# Tuning a minibinder against an Afipia DUF982 protein

The target is a DUF982 domain-containing protein from Afipia. Its site is mostly helical, with a hydrophobic patch bordered by acidic residues and arginines.

Target sequence: MPWNSRFIKPIVPAKGRPIATLKDALDYISALPPSEQSAITQEIADAVEMAARGSGPLRPTEACMVRLVHGPIAIADEAPAEQPVTVRRGRPS

Starting minibinder, 84 residues: MTIQELIDFYKFIVSRAKKRGMSEEDRAGIRFLLEIFAIMVREFSAKNDKFSKLFEEFVKQVRSGDVEAALRAADKLVKAMENQ

Computed backbone of the complex, before any changes:
């Protein structure tokens, strides 16, 4: 998948521009201050790169980004209803 | 999301676990990915009794913090999905 591949719905962080593409996702992660970088952000960045190269799945990468940006999404506290069953990162509670 | 996309994500997780080894920080990264996987597989398991027991065991192991146990439980779940 190319770097301009789009998420189903732009991810809107508290600060900064919406994250609509894989490129936006990597830019977001790269801009995080060192105190926020971790093995978790590294795994997500690697997933973004794999998806951009066509070697990784886009939807799970999108779910990773949603959780990174918005924090833990409990399985019982499904993410806001964007569609009937939001397999993207979470679903019915 | 398709069942193949879920299988592909699991394979990505396994490849990451092999490359990173299993230091405590590496485990945190792998556990994060396994938690995302659990969220995404939930819909399939809720609609198919064949997967519900395997999924419950997987979630239990993810919540325990034992990444190796969670990977073993995920492998059983994914193998069942592949045989579908």
């Amino acid at each position: 998948m190319p770097w301009n591949s789009r998420f189903i719905k732009p991810i809107v962080p508290a600060k900064g521009r919406p994250i609509a593409t894989l490129k936006d996702a990597l830019d977001y992660i790269s801009a995080l201050p060192p105190s926020e970088q971790s093995a978790i952000t590294q795994e997500i960045a690697d997933a973004v790169e794999m998806a951009a190269r066509g070697s990784g799945p886009l939807r799970p990468t999108e779910a990773c980004m949603v959780r990174l940006v918005h924090g833990p999404i409990a399985i019982a506290d499904e993410a806001p209803a964007e569609q009937p069953v939001t397999v993207r990162r979470g679903r019915p509670s | 999301m398709t069942i193949q996309e879920l299988i592909d994500f699991y394979k990505f997780i396994v490849s990451r676990a092999k490359k990173r080894g299993m230091s405590e920080e590496d485990r945190a990264g792998i556990r994060f990915l396994l938690e995302i996987f659990a969220i995404m597989v939930r819909e399939f398991s809720a609609k198919n009794d064949k997967f519900s027991k395997l999924f419950e065991e997987f979630v239990k192991q993810v919540r325990s913090g034992d990444v190796e146990a969670a990977l073993r439980a995920a492998d059983k779940l994914v193998k069942a999905m592949e045989n579908q």

All structures and effects on binding here are computed, not measured, and may be mistaken. Each mutant is built from and compared with the reference, the best design so far. Its mutations are kept only if it becomes the new reference.

## 1. M1F and E43H

Binder Met1 rests against target Arg59 and Pro60, while binder Glu43 has no stable contact. What do these two mutations do?

Result: The pair is predicted to diminish binding. Phe1 keeps only Arg59, which gains a salt bridge with binder Glu5 but loses binder Met40. Reduced packing may be responsible.

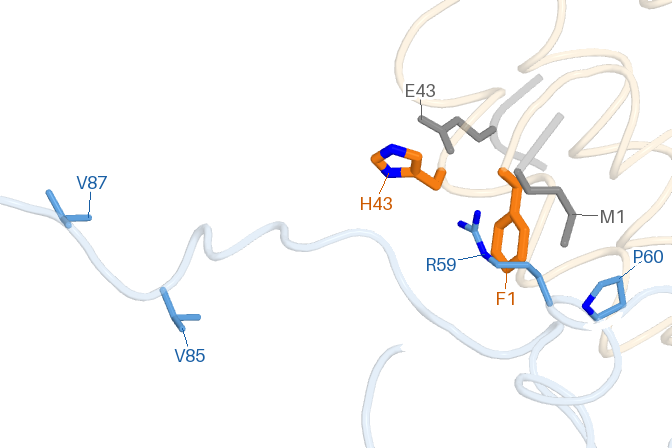
M1F and E43H (old side chains gray, new orange) with target Arg59, Pro60, Val85 and Val87 (blue). Only one of the repeated predictions is pictured each time, with dashes for its possible hydrogen bonds; the text follows the consensus of the predictions, so the two can differ.

## 2. R20S and L33F

Target Glu43 forms a salt bridge with binder Arg20 and touches binder Leu33. What if both partners change?

Result: Predicted binding diminishes sharply. Ser20 loses the bridge, Phe33 meets target Glu43 and Cys64, and the binder shifts. Lost charge, added bulk or both could explain it.

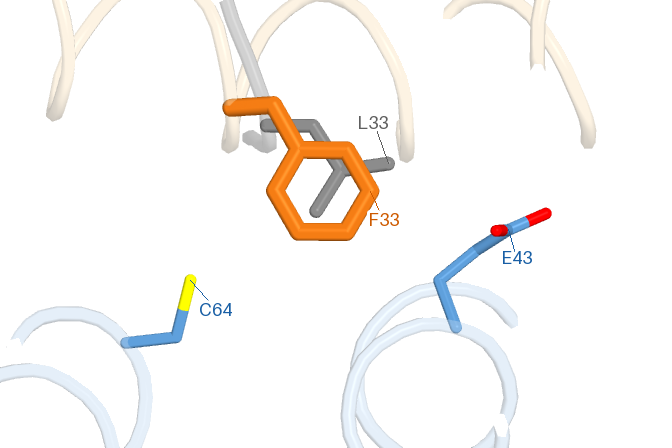
L33F with target Glu43 and Cys64.

## 3. L33S

How does a small polar residue fare where binder Leu33 meets target Glu43?

Result: It is predicted to diminish binding. Ser33 still touches Glu43 and adds a hydrogen bond to it, which apparently cannot replace leucine's fit.

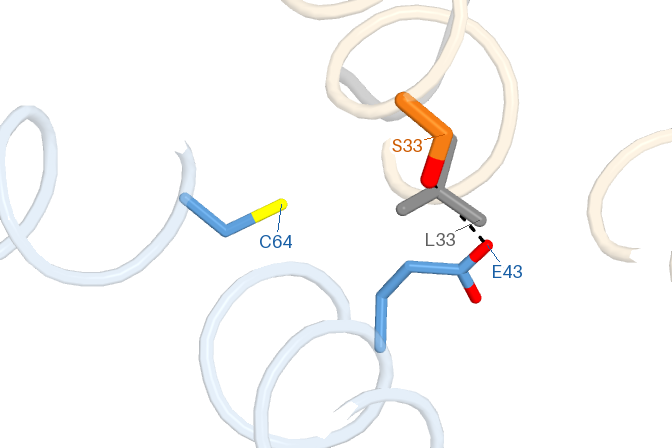
L33S with target Glu43 and Cys64.

## 4. E5K

Binder Glu5 only grazes target Pro57, Arg59 and Pro60. What does reversing its charge do?

Result: The reversal diminishes predicted binding. Lys5 holds no lasting contact, perhaps because Arg59 now repels it.

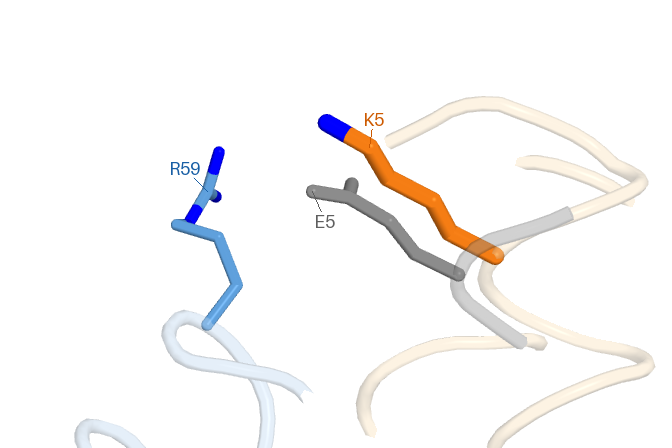
E5K with target Arg59.

## 5. E5Y

What if a neutral aromatic replaces binder Glu5 near target Arg59?

Result: Binding is predicted to diminish greatly. No reliable complex emerges, so contacts cannot explain the drop, though lost attraction to Arg59 may contribute.

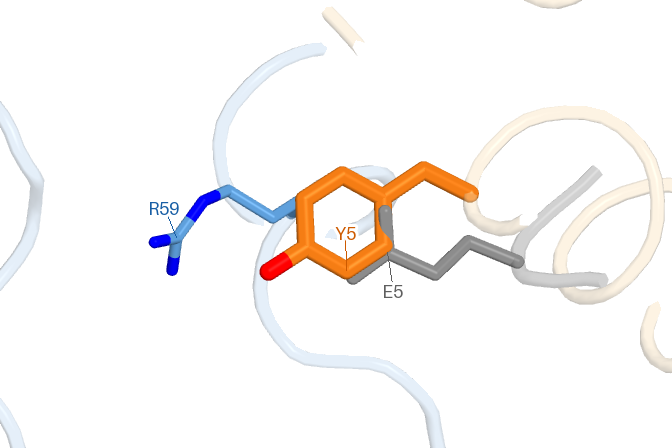
E5Y with target Arg59.

## 6. E5R and E43Q

Binder Glu5 lies near target Arg59, and binder Glu43 has no regular partner. What follows from replacing both acids?

Result: Together they are predicted to diminish binding severely. Neither new residue engages the target. Although E43Q confounds this case, all three Glu5 replacements suggest that negative charge helps there.

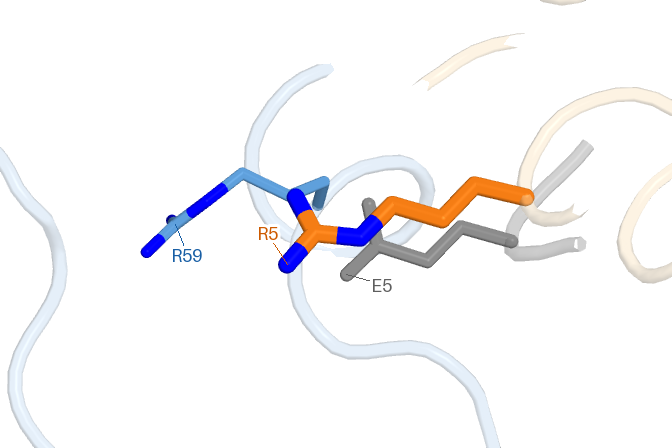
E5R with target Arg59.

## 7. F12N, A28Y and I36Y

Binder Phe12 covers target Ala47 and Met50, binder Ala28 brushes target Ile40, and binder Ile36 meets target Ala63, Cys64 and Arg67. How does the triple mutant compare?

Result: Predicted binding is greatly diminished, and the binder cannot be placed with confidence. Losing one ring or crowding in two others could be the cause.

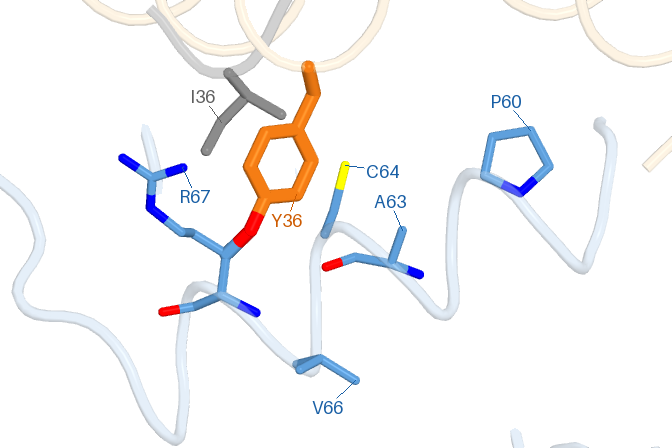
I36Y with target Pro60, Ala63, Cys64, Val66 and Arg67.

## 8. E25S, G29Y and L33I

Binder Glu25 touches target Ala39, binder Gly29 skims target Ala39, Ile40 and Glu43, and binder Leu33 meets that same glutamate. What do these second-helix mutations do?

Result: They are predicted to diminish binding drastically, leaving the arrangement uncertain. Tyrosine may not fit in glycine's space, but it is not tested alone.

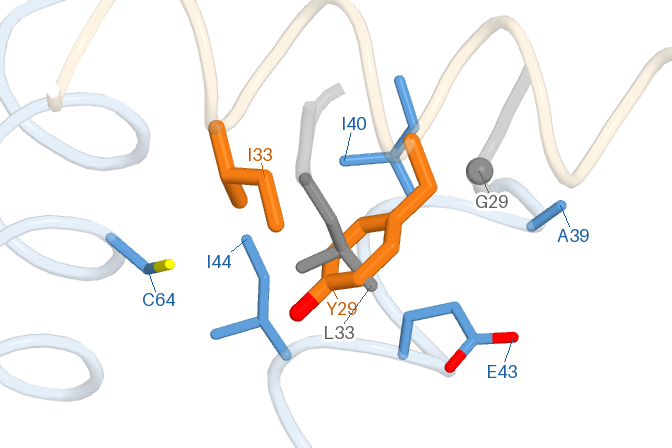
G29Y and L33I with target Ala39, Ile40, Glu43, Ile44 and Cys64.

## 9. F12A

Binder Phe12, on the first helix, lies against target Ala47 and Met50. What happens without its ring?

Result: Modelled binding diminishes steeply, with no dependable structure for the complex. The ring probably serves as a hydrophobic anchor.

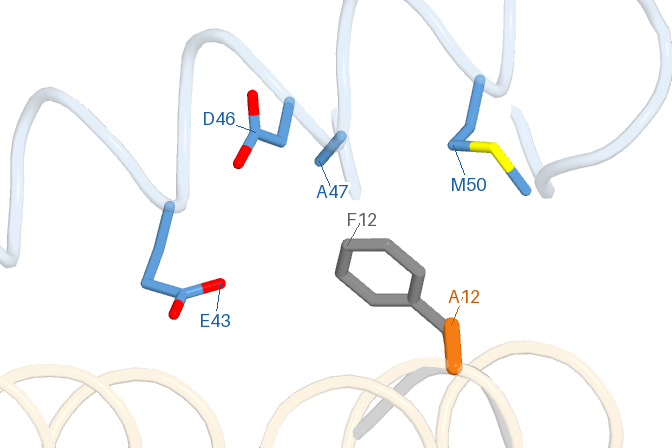
F12A, laid onto the earlier design's pose, with target Glu43, Asp46, Ala47 and Met50.

## 10. F12Y

What if the same ring, over target Ala47 and Met50, gains a hydroxyl?

Result: The mutation is predicted to boost binding, and this mutant becomes the reference. Tyr12 keeps the same partners, so the contacts leave the gain unexplained.

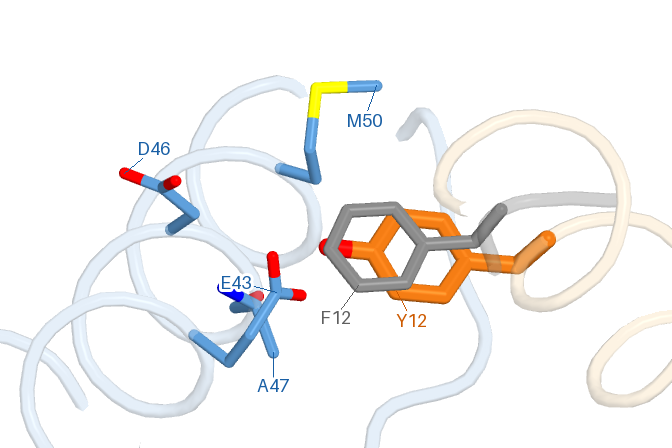
F12Y with target Glu43, Asp46, Ala47 and Met50.

## 11. Y12H and R63Q

Binder Tyr12 covers target Ala47 and Met50, while binder Arg63, on the third helix, forms a salt bridge with target Glu78. How does changing both play out?

Result: Predicted binding diminishes. His12 hardly reaches its partners, Gln63 loses the bridge, and binder Arg20 loses its own to target Glu43. The smaller, more polar ring may share the blame with the lost charge pairs.

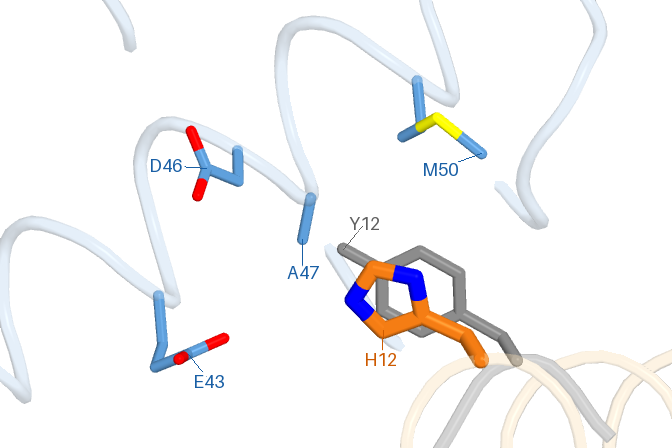
Y12H with target Glu43, Asp46, Ala47 and Met50.

## 12. A28I and K50Q

Binder Ala28 just reaches target Ile40, and binder Lys50 has no stable contact. What is the effect of mutating them?

Result: A boost in binding is predicted, and both mutations enter the reference. Ile28 settles against target Ala39 and Ile40, while Gln50 stays unengaged. Added hydrophobic packing is a plausible cause, though neither mutation is isolated.

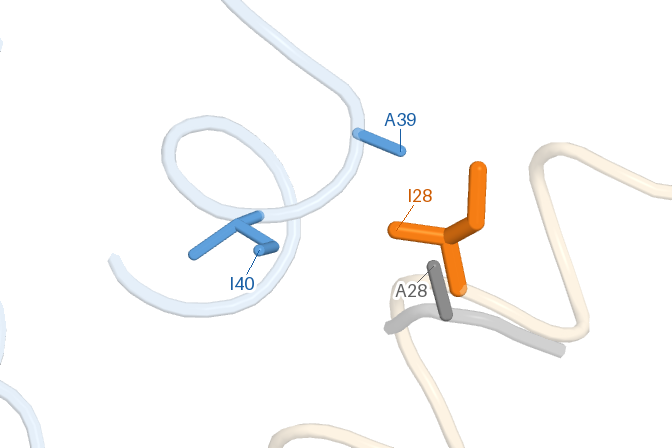
A28I with target Ala39 and Ile40.

## 13. R16Q, E24K and I36T

Binder Arg16 forms salt bridges with target Glu43 and Asp46, binder Glu24 has no regular partner, and binder Ile36 touches target Ala63, Cys64 and Arg67. What happens when all three change?

Result: The trio is predicted to boost binding and gives the new reference. Gln16 hydrogen-bonds to both acids, Lys24 remains free, and Thr36 keeps Ala63 and Cys64 while hydrogen-bonding to Arg67.

Binder Arg20 also gains a bridge to target Asp46, and new hydrogen bonds link binder Tyr12 to the target's Ala47 backbone and the binder's Phe32 backbone to target Arg67. This polar network may outweigh some packing lost elsewhere, but no single mutation can take the credit.

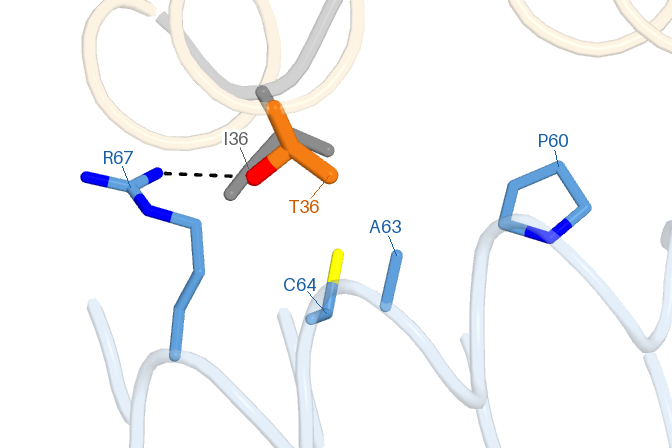
I36T with target Pro60, Ala63, Cys64 and Arg67.

## 14. F32L and R63K

Binder Phe32 nestles among target Ile40, Ile44, Cys64 and Arg67, and binder Arg63 now grazes target Ile75. What do two conservative mutations do?

Result: They greatly diminish predicted binding. Leu32 retains both isoleucines and the backbone hydrogen bond but loses the packing against Cys64 and Arg67. Lys63 has no lasting contact, and binder Gln16 loses its bond to target Asp46. Leucine may be too small to fill the ring's place.

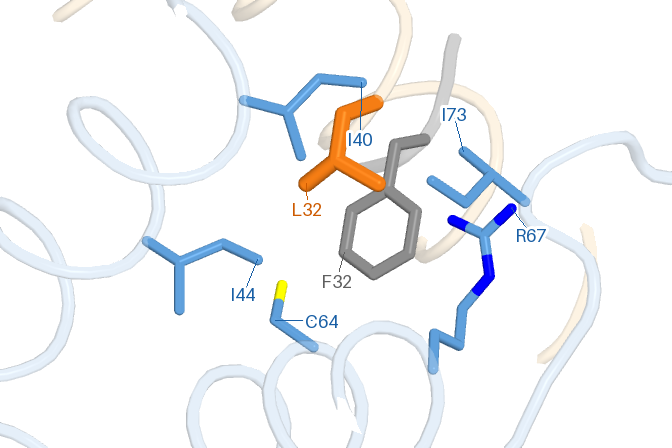
F32L with target Ile40, Ile44, Cys64, Arg67 and Ile73.

## 15. M1Q and Q16E

Binder Met1 touches target Arg59 and Pro60, and binder Gln16 hydrogen-bonds to target Glu43 and Asp46. How does this mutant fare?

Result: Binding is predicted to diminish, despite some new packing elsewhere. Gln1 lets go of the target, and Glu16 sits close to both acids, which probably repel it.

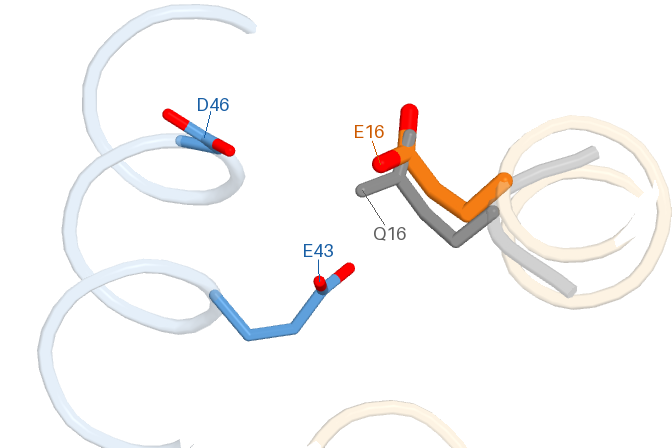
Q16E with target Glu43 and Asp46.

## 16. R31S, M40L and R63N

Binder Arg31 has no stable contact, binder Met40 meets target Arg59, Pro60 and Ala63, and binder Arg63 brushes target Ile75. What comes of replacing them?

Result: Predicted binding is essentially unchanged, so the reference stays. Leu40 keeps Pro60 and Ala63, which may be enough. Ser31 is unengaged, and Asn63 only skims target Gln83.

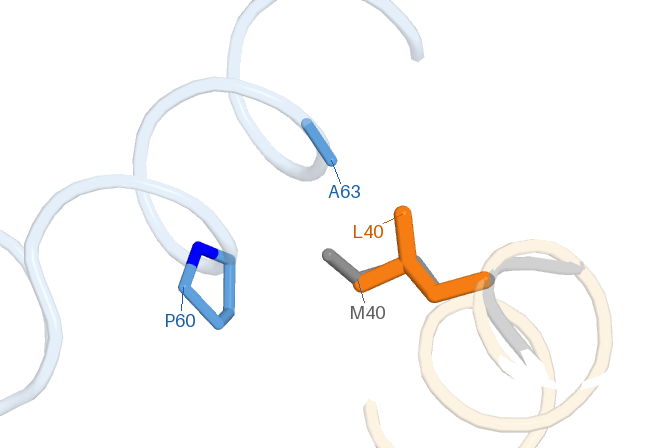
M40L, with the old binder laid onto the new pose, beside target Pro60 and Ala63.

## 17. Y12F

Binder Tyr12 covers target Ala47 and Met50 and hydrogen-bonds to the Ala47 backbone. What does restoring phenylalanine do?

Result: It is predicted to boost binding, making this mutant the reference. Phe12 gives up the hydrogen bond but adds packing against target Asp46. Binder Glu5, Phe9 and Gln16 gain packing against target Arg59, Cys64 and Glu43, respectively. Since the opposite mutation helped earlier, the preferred ring probably depends on the mutations kept in between.

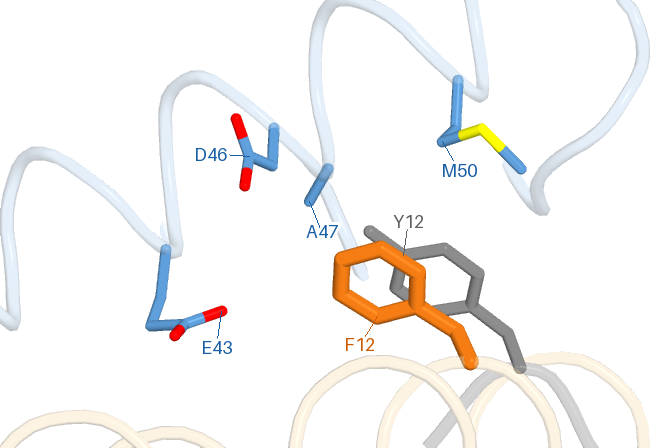
Y12F with target Glu43, Asp46, Ala47 and Met50.

## 18. R31H

Binder Arg31 makes glancing contact with target Ala76. What does histidine do there?

Result: Predicted binding holds about level, and the reference stays. His31 has no persistent contact, suggesting a peripheral position.

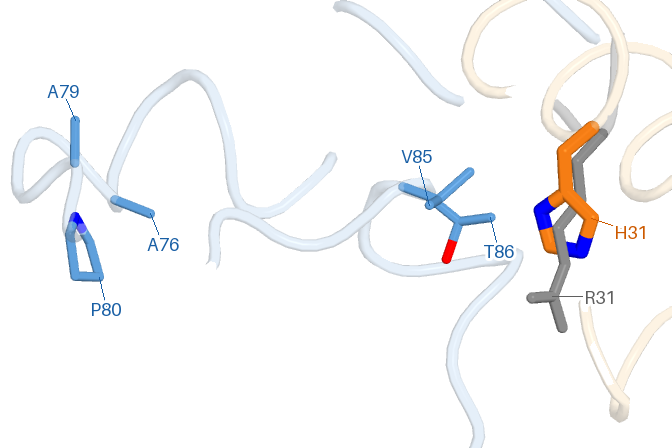
R31H with target Ala76, Ala79, Pro80, Val85 and Thr86.

## What the predictions favor

The best design is mutant 17, carrying R16Q, E24K, A28I, I36T and K50Q. It is predicted to bind far better than the start, with a confidently modelled interface.

Final sequence: MTIQELIDFYKFIVSQAKKRGMSKEDRIGIRFLLETFAIMVREFSAKNDQFSKLFEEFVKQVRSGDVEAALRAADKLVKAMENQ

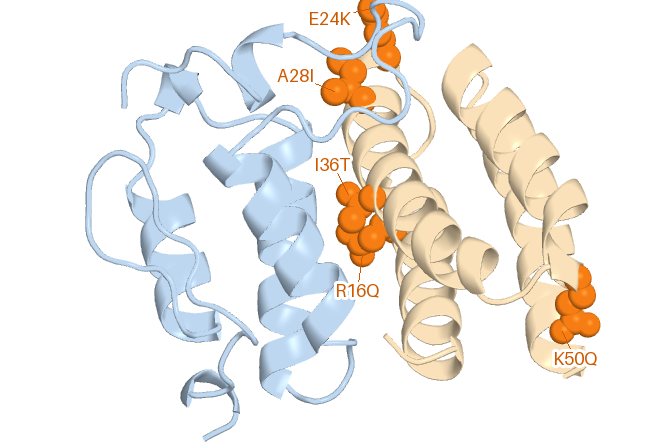
The final complex, with the target pale blue, the binder pale orange and side chains that differ from the start as orange spheres.

The predictions favor two aromatic anchors on the binder: phenylalanine or tyrosine at position 12, over target Ala47 and Met50, and probably phenylalanine at 32, among target Ile40, Ile44, Cys64 and Arg67. Binder Met1, Phe9, Ile28, Leu33 and Met40 extend the packing, and leucine appears tolerated at 40.

Around this core they favor complementary polar groups. Binder Gln16, Lys19 and Arg20 face the target's Glu43 and Asp46 pair, binder Glu35 and Thr36 engage target Arg67, and binder Glu5 sits by target Arg59. Several of these preferences rest on combined mutations or on contacts alone.

On the binder, the predictions argue against a small side chain at 12, serine at 33 and replacing the acid at 5. Less certainly, they disfavor an acid at 16, losing Arg20, shrinking Phe32 and placing bulky rings at 28, 29, 33 or 36.